The binder, a helical minibinder of 75 residues, covered a face of β-strands and adjoining loops on its target, a CRM domain-containing protein from the DPANN group. Exposed isoleucines made a hydrophobic patch there, bordered by lysines, an arginine and aromatic loop residues.

Target sequence: MKTIGQRQLGKNGITTNFIETLKDNFKNYENIRISVLKSAGHEKSKVKEYSREILEKLGKNYTSKVIGFTIIIKKWRKPVR

Starting binder: NNEPNFKSEEDRREYRRARRDFYRFASAVVAEMSPGDRHAFIDMIEQTIEEEREDDSDVEYQGLRQGTREVRALL

In silico complex, binder last:
Amino acid sequence: MKTIGQRQLGKNGITTNFIETLKDNFKNYENIRISVLKSAGHEKSKVKEYSREILEKLGKNYTSKVIGFTIIIKKWRKPVR
Amino acid sequence: NNEPNFKSEEDRREYRRARRDFYRFASAVVAEMSPGDRHAFIDMIEQTIEEEREDDSDVEYQGLRQGTREVRALL
């Protein structure tokens, strides 16, 4: 299988560096799985907030799906939102 | 049997929403992939669902699991 990227979101939350590094990851992956660590929040509502913030900062050619404390983000070749 | 016996109408709606929404998400993603990549993606999704599931009675996870099975059946 071609690789699916993997990232962790920790206590510092969604920083500029987190987003910049995530954009770099999407140069080599179209799907990235982000594990939200307890240090970033232990409520599922917080994970949904992180998902929305990440999509806002990445752009309209990305979509996400939240499964518990995991966020799966897909990069599309066209805006999908 | 396609659906569990629901304890409430709210549970039934949550299950059906999770099943439908996930089917649409996963089918759209795998449509852009090679056959081998499709199986690997669905395998990762199934593993994620099982890792995140807290107990068998959570109808949202039951819906996610069923939607994923339906996508796998199309691969």

All structures and outcomes here were computed, so each change in binding is a prediction that no experiment has measured. Each mutant was compared with the parent sequence, meaning the best design up to that point.

## Mutant 1: I45V

I45V shortened Ile45 in the binder's second helix, which only grazed the target's Ile67 and Ile72. The mutant ranked level with the parent sequence and was not kept. Valine still brushed Ile72, suggesting that the missing methyl group had contributed little. The binder's Tyr61 also lost a hydrogen bond to the backbone of target Gly68, at no evident cost.

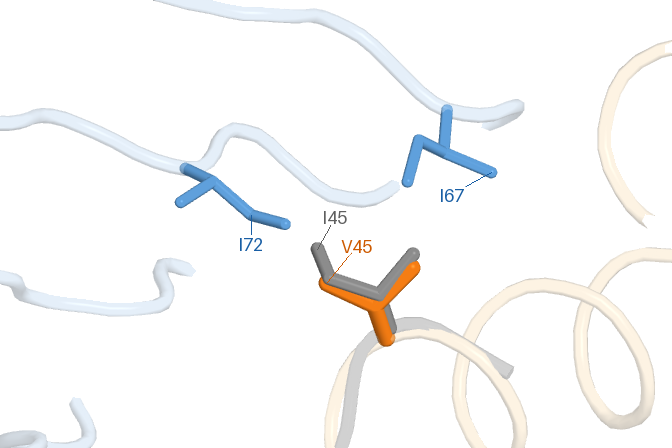
I45V is shown with the old side chain in gray, the new one in orange, and target Ile67 and Ile72 in blue. Here and below, any dashes link polar atoms that lie close in one sampled model; the text goes by what most predictions agree on, which may be fewer bonds.

## Mutant 2: E51G

Glu51, also in helix 2, formed a salt bridge with the target's Arg33, and E51G removed its side chain. The ranking hardly moved, and the parent sequence stayed. Glycine made no lasting contact, so the bridge appeared dispensable, perhaps because water competes well for such charges.

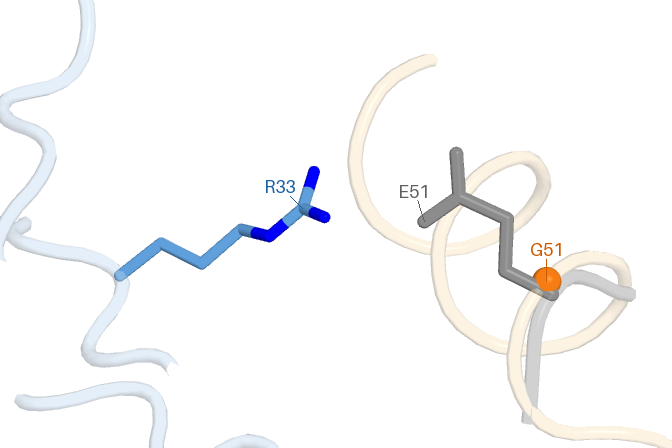
E51G is shown beside target Arg33.

## Mutant 3: T48E

T48E put a charge in place of Thr48, a helix 2 residue that hydrogen-bonded to the target's Arg33 and lay against its Ile67 and Thr70. This mutant ranked far worse and was dropped. Glutamate formed a salt bridge with Arg33 and a hydrogen bond with Thr70, but no longer touched Ile67. Among other shifts, binder Ile49 also left Ile67, and binder Glu51 lost its bridge. A long, charged side chain probably fitted poorly so close to the hydrophobic patch.

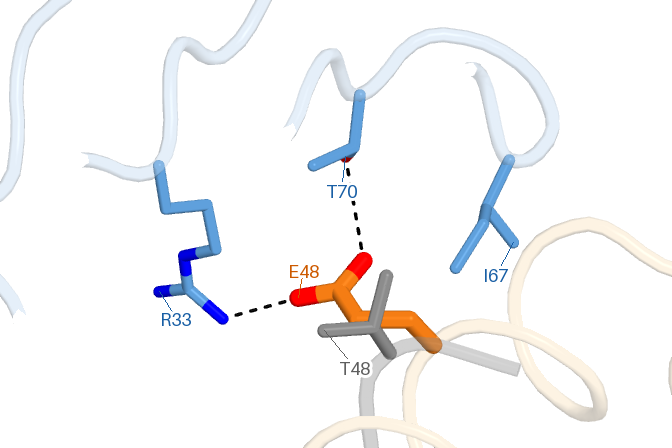
T48E is shown with target Arg33, Ile67 and Thr70.

## Mutant 4: E32D

In helix 1, Glu32 paired with the target's Lys74 and rested against its Trp76. E32D, which shortened the acid by one methylene, ranked better and became the parent sequence. Aspartate kept both interactions and added packing against Lys74, although it lay near the like charge of target Glu30. The shorter side chain may have held the salt bridge more snugly, with less flexibility to lose.

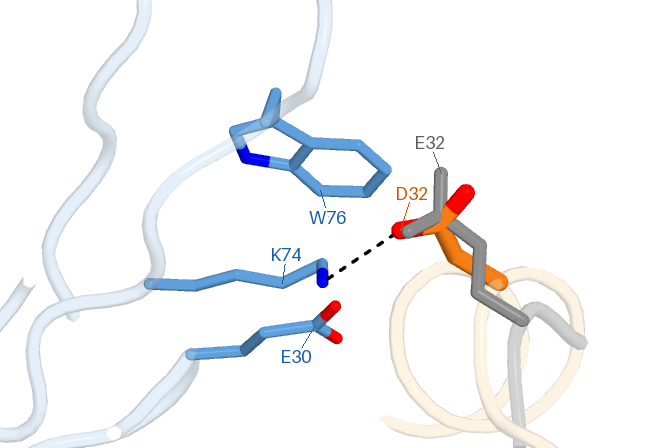
E32D is shown among target Glu30, Lys74 and Trp76.

## Mutant 5: E52L

E52L replaced Glu52 of helix 2, which lay along the target's Ile67, Gly68 and Phe69 and hydrogen-bonded to Thr70 and the Phe69 backbone. The substitution was expected to hurt and was set aside. Leucine touched Ile67 and Gly68 but could make neither hydrogen bond, and binder Ile49 slipped off Ile67. This target loop seemed to need a polar partner as well as cover.

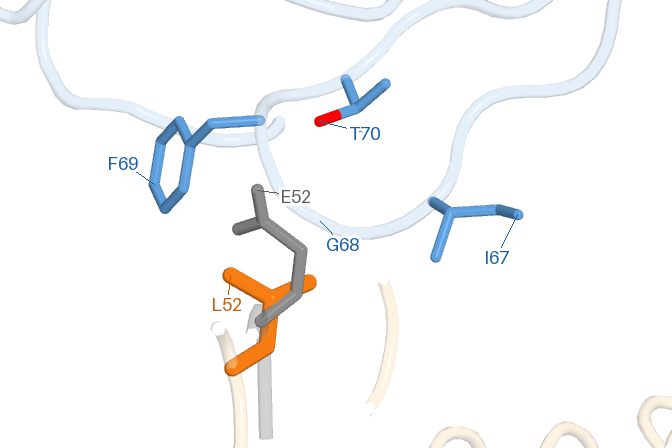
E52L is shown against target Ile67, Gly68, Phe69 and Thr70.

## Mutant 6: L64V

Leu64, in the binder's third helix, just reached the target's Ile67. Trimming it with L64V made no appreciable difference to the ranking, so leucine stayed. Valine had no persistent target contact, while binder Ile45 settled against Ile67. The glancing contact from position 64 was apparently unimportant.

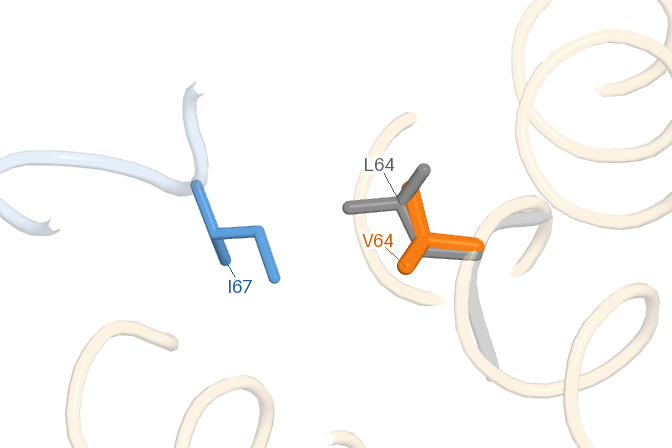
L64V is shown near target Ile67.

## Mutant 7: D55Y

D55Y placed an aromatic ring in helix 2, where Asp55 had made no stable contact with the target. The mutant ranked better and was carried forward along with E32D. Tyrosine packed against the target's Lys38 and Phe69, hydrogen-bonded to Lys38, and made a backbone hydrogen bond with Lys44.

Helix 1 shifted its contacts too: Phe25 gained target Ser64 and Ile72, Ala28 met target Trp76, and Phe22 lost target Ile67. The gain most likely came from extending the interface through a previously idle position.

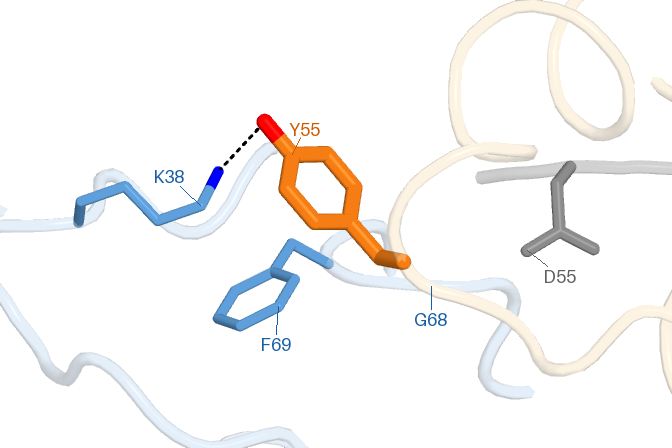
D55Y is shown with target Lys38, Gly68 and Phe69, with the old binder laid onto the new pose.

## Mutant 8: F22M

Phe22 in helix 1 now touched only the target's Lys65, and F22M exchanged its ring for a flexible chain. This was expected to help, and it joined the parent sequence. Methionine reached both Lys65 and Ile67 on the target, and binder Ile45 also closed onto Ile67. A pliable hydrophobic residue probably followed this surface better than a rigid ring.

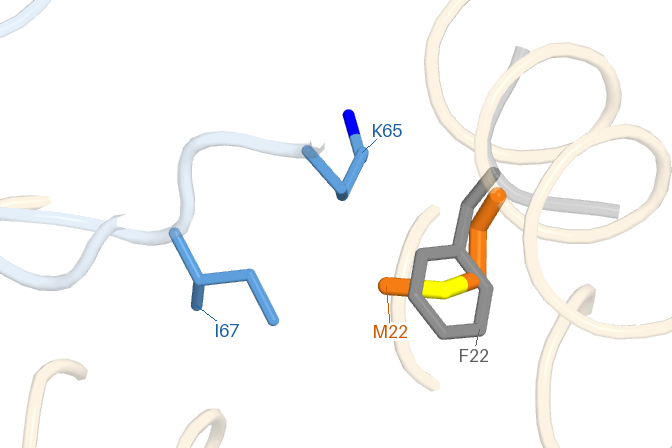
F22M is shown with target Lys65 and Ile67.

## Mutant 9: Y55F

Y55F removed the hydroxyl from binder Tyr55, which hydrogen-bonded to target Lys38 and lay against Lys38 and Phe69. The two versions ranked alike, and tyrosine was retained. Phenylalanine lost that bond but preserved the packing and the backbone hydrogen bond with target Lys44. This pointed to the ring as the main source of the benefit at position 55.

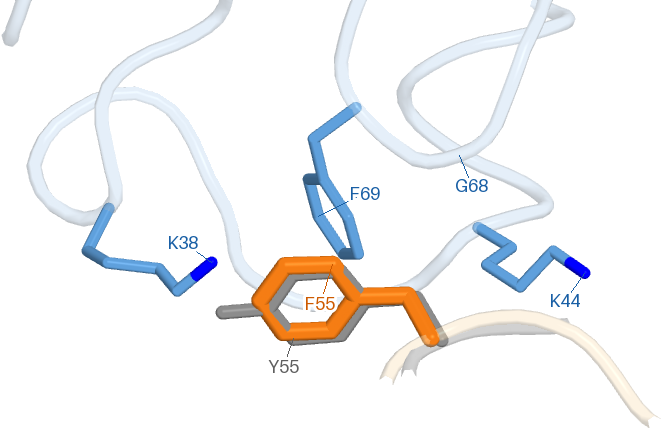
Y55F is shown with target Lys38, Lys44, Gly68 and Phe69.

## Mutant 10: I49Y

Ile49 of helix 2 sat against the target's Ile67. With I49Y enlarging it, the design ranked worse and was discarded. Tyrosine still touched Ile67, and some packing appeared elsewhere, but binder Met22 lost Ile67 and binder Glu52 lost its packing against both Ile67 and Thr70 of the target. The ring seemed to crowd out its neighbours.

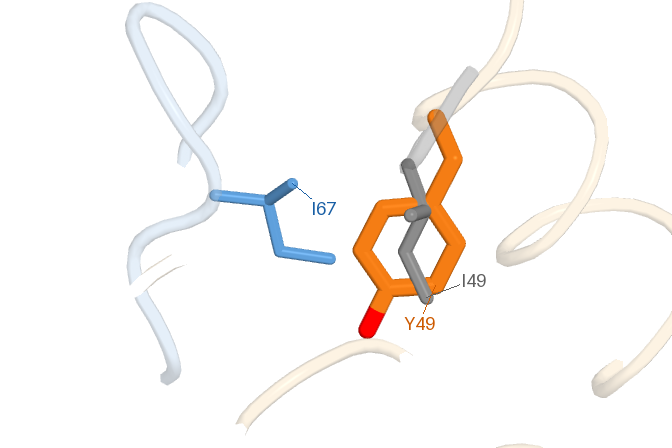
I49Y is shown against target Ile67.

## Mutant 11: M44S

M44S put a small polar residue at Met44, which reached from helix 2 across the target's Ile4, Arg33 and Ile72. The predicted effect was neutral, and the parent sequence stood. Serine only skimmed Ile4, while binder Asp56 gained a hydrogen bond to the backbone of target Gly68. The contacts did not readily explain why losing so much packing cost so little.

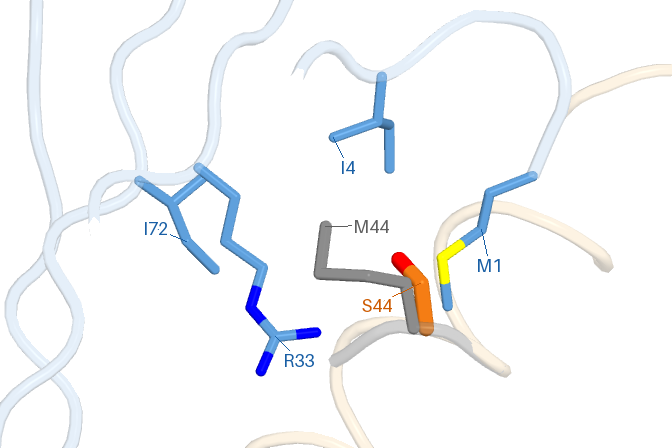
M44S is shown with target Met1, Ile4, Arg33 and Ile72.

## Mutant 12: E60D

Glu60 in helix 3 had by now formed a salt bridge with the target's Lys44. Shortening it with E60D left the ranking much as it was, and the substitution was not adopted. Aspartate scarcely reached the lysine, so this ion pair probably added little.

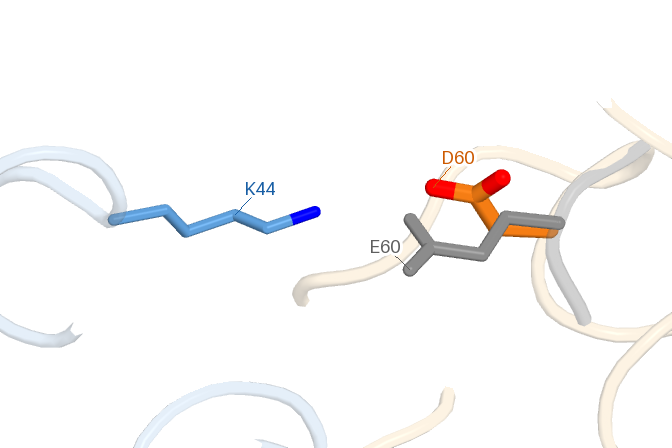
E60D is shown beside target Lys44.

## Mutant 13: D37Q

D37Q replaced Asp37 of helix 2 with a longer, neutral amide. The aspartate had touched target Lys2 in the starting design but no longer had a regular partner. The mutant ranked neither better nor worse and was left behind. Glutamine only brushed target Met1, presumably too lightly to matter.

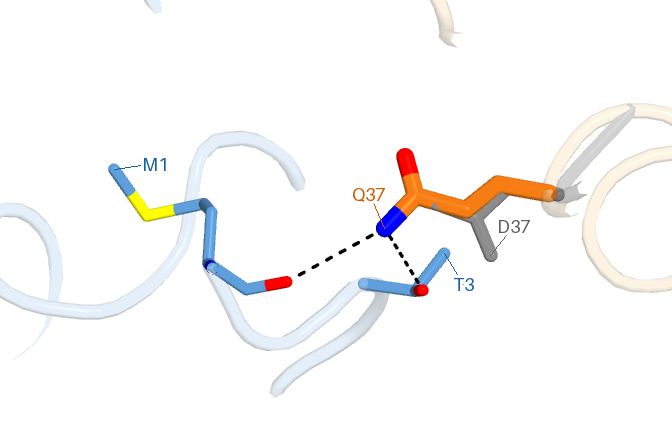
D37Q is shown near target Met1 and Thr3.

## Mutant 14: E51D

E51D kept the charge of binder Glu51, still bridged to target Arg33, but reduced its reach. It was expected neither to help nor to hurt, so glutamate remained. Aspartate made only marginal contact with Arg33, which, like the glycine mutant, suggested an optional bridge.

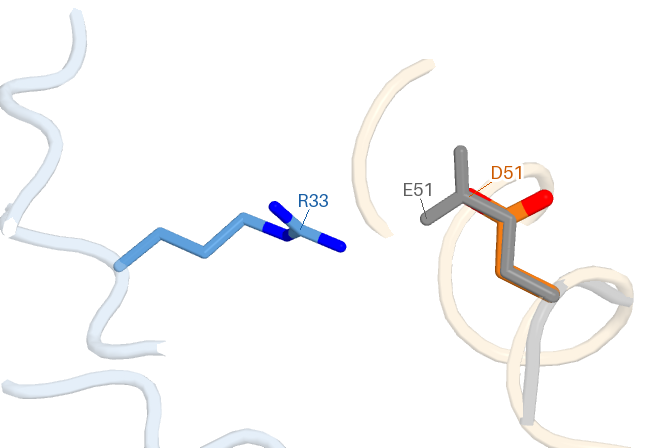
E51D is shown beside target Arg33.

## Mutant 15: L64P

L64P introduced proline into helix 3, where Leu64 lightly touched the target's Lys65 and Ile67. It was expected to hurt badly and was rejected. Proline made no sustained contact, and helix 1 rearranged its packing: Ala18 met target Ile67, while Phe25 left target Ser64 and Ala28 left target Trp76. Since valine had also lost contact here without penalty, the likely cause was proline distorting the helix and unsettling the binder's fold.

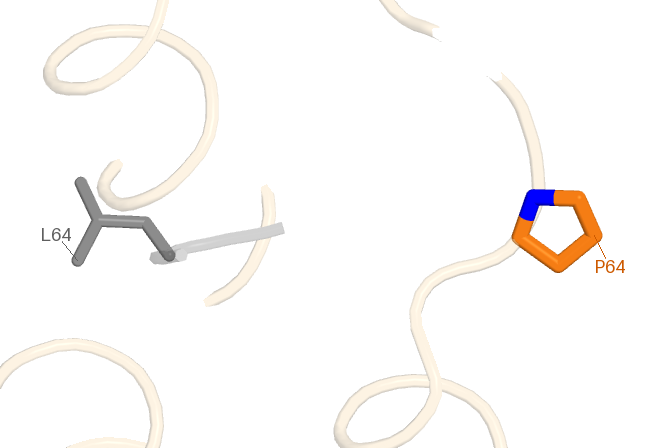
L64P is shown with the old binder laid onto the new pose and no target residue close enough to draw.

## Mutant 16: F25G

Phe25 of helix 1 lay across the target's Ser64, Lys65 and Ile72, and F25G stripped away its side chain. The mutant ranked far worse and went no further. It could not be placed reliably on the target, so its contacts were unknown. Both the loss of the ring and glycine's tendency to loosen a helix may have contributed.

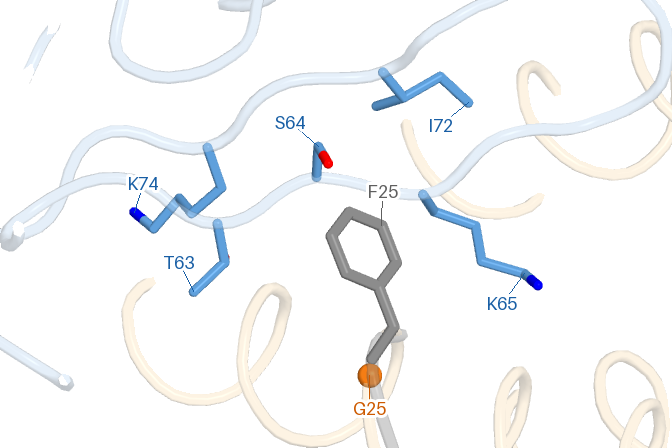
F25G is shown laid onto the earlier design's pose, with target Thr63, Ser64, Lys65, Ile72 and Lys74.

## Mutant 17: I49W

I49W swapped binder Ile49, still against target Ile67, for tryptophan. The parent sequence was retained, as this mutant ranked far worse. Tryptophan touched Ile67, but binder Glu52 again lost its packing with target Ile67 and Thr70, and binder Tyr55 lost its backbone hydrogen bond with target Lys44. New contacts elsewhere did not compensate. The growing penalty from tyrosine to tryptophan suggested limited room.

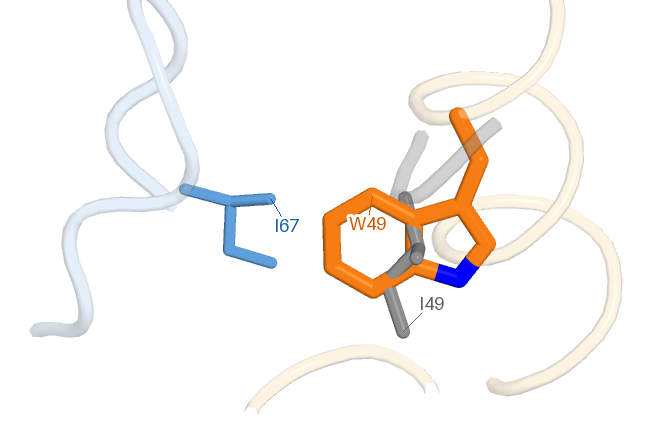
I49W is shown against target Ile67.

## Mutant 18: D37N

D37N neutralised binder Asp37, which had no settled target contact, while preserving its size. The ranking was essentially unchanged, and aspartate stayed. Like glutamine, asparagine merely grazed target Met1, consistent with a peripheral position.

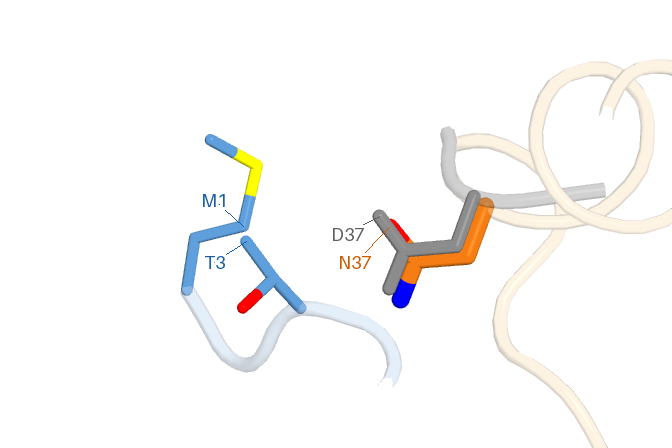
D37N is shown near target Met1 and Thr3.

## The final design and the target's preferences

The best design combined E32D, D55Y and F22M, and it ranked far better than the start, with a confidently predicted interface.

Final binder: NNEPNFKSEEDRREYRRARRDMYRFASAVVADMSPGDRHAFIDMIEQTIEEEREYDSDVEYQGLRQGTREVRALL

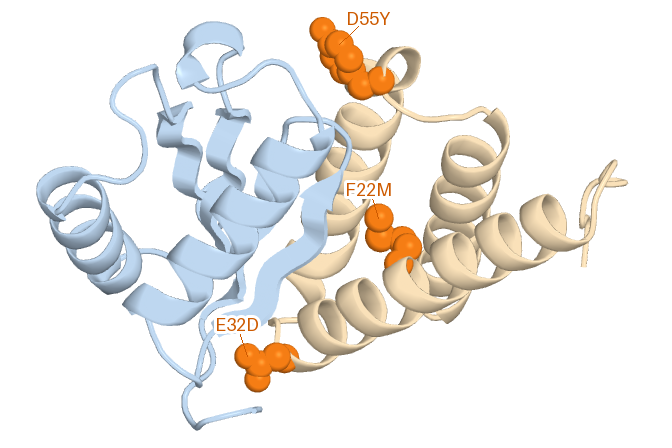
The final complex is shown with the target in pale blue, the binder in pale orange, and the side chains that differ from the start as orange spheres.

The predictions favored closely fitted hydrophobic cover over the target's Lys65, Ile67 and Ile72. On the binder, that meant flexible Met22, the ring of Phe25, and compact Thr48 and Ile49. On one flank they favored a short acid at binder position 32, against target Lys74 and Trp76. On the other they favored binder Glu52 hydrogen-bonding to target Phe69 and Thr70, and an aromatic ring at position 55 against target Lys38 and Phe69.

Binder positions 37, 44, 45, 51 and 60 tolerated the substitutions tried, one at a time. The changes to avoid, by these predictions, were a long acid at 48, bulky rings at 49, loss of the polar group at 52, glycine at 25, and proline within helix 3 at 64.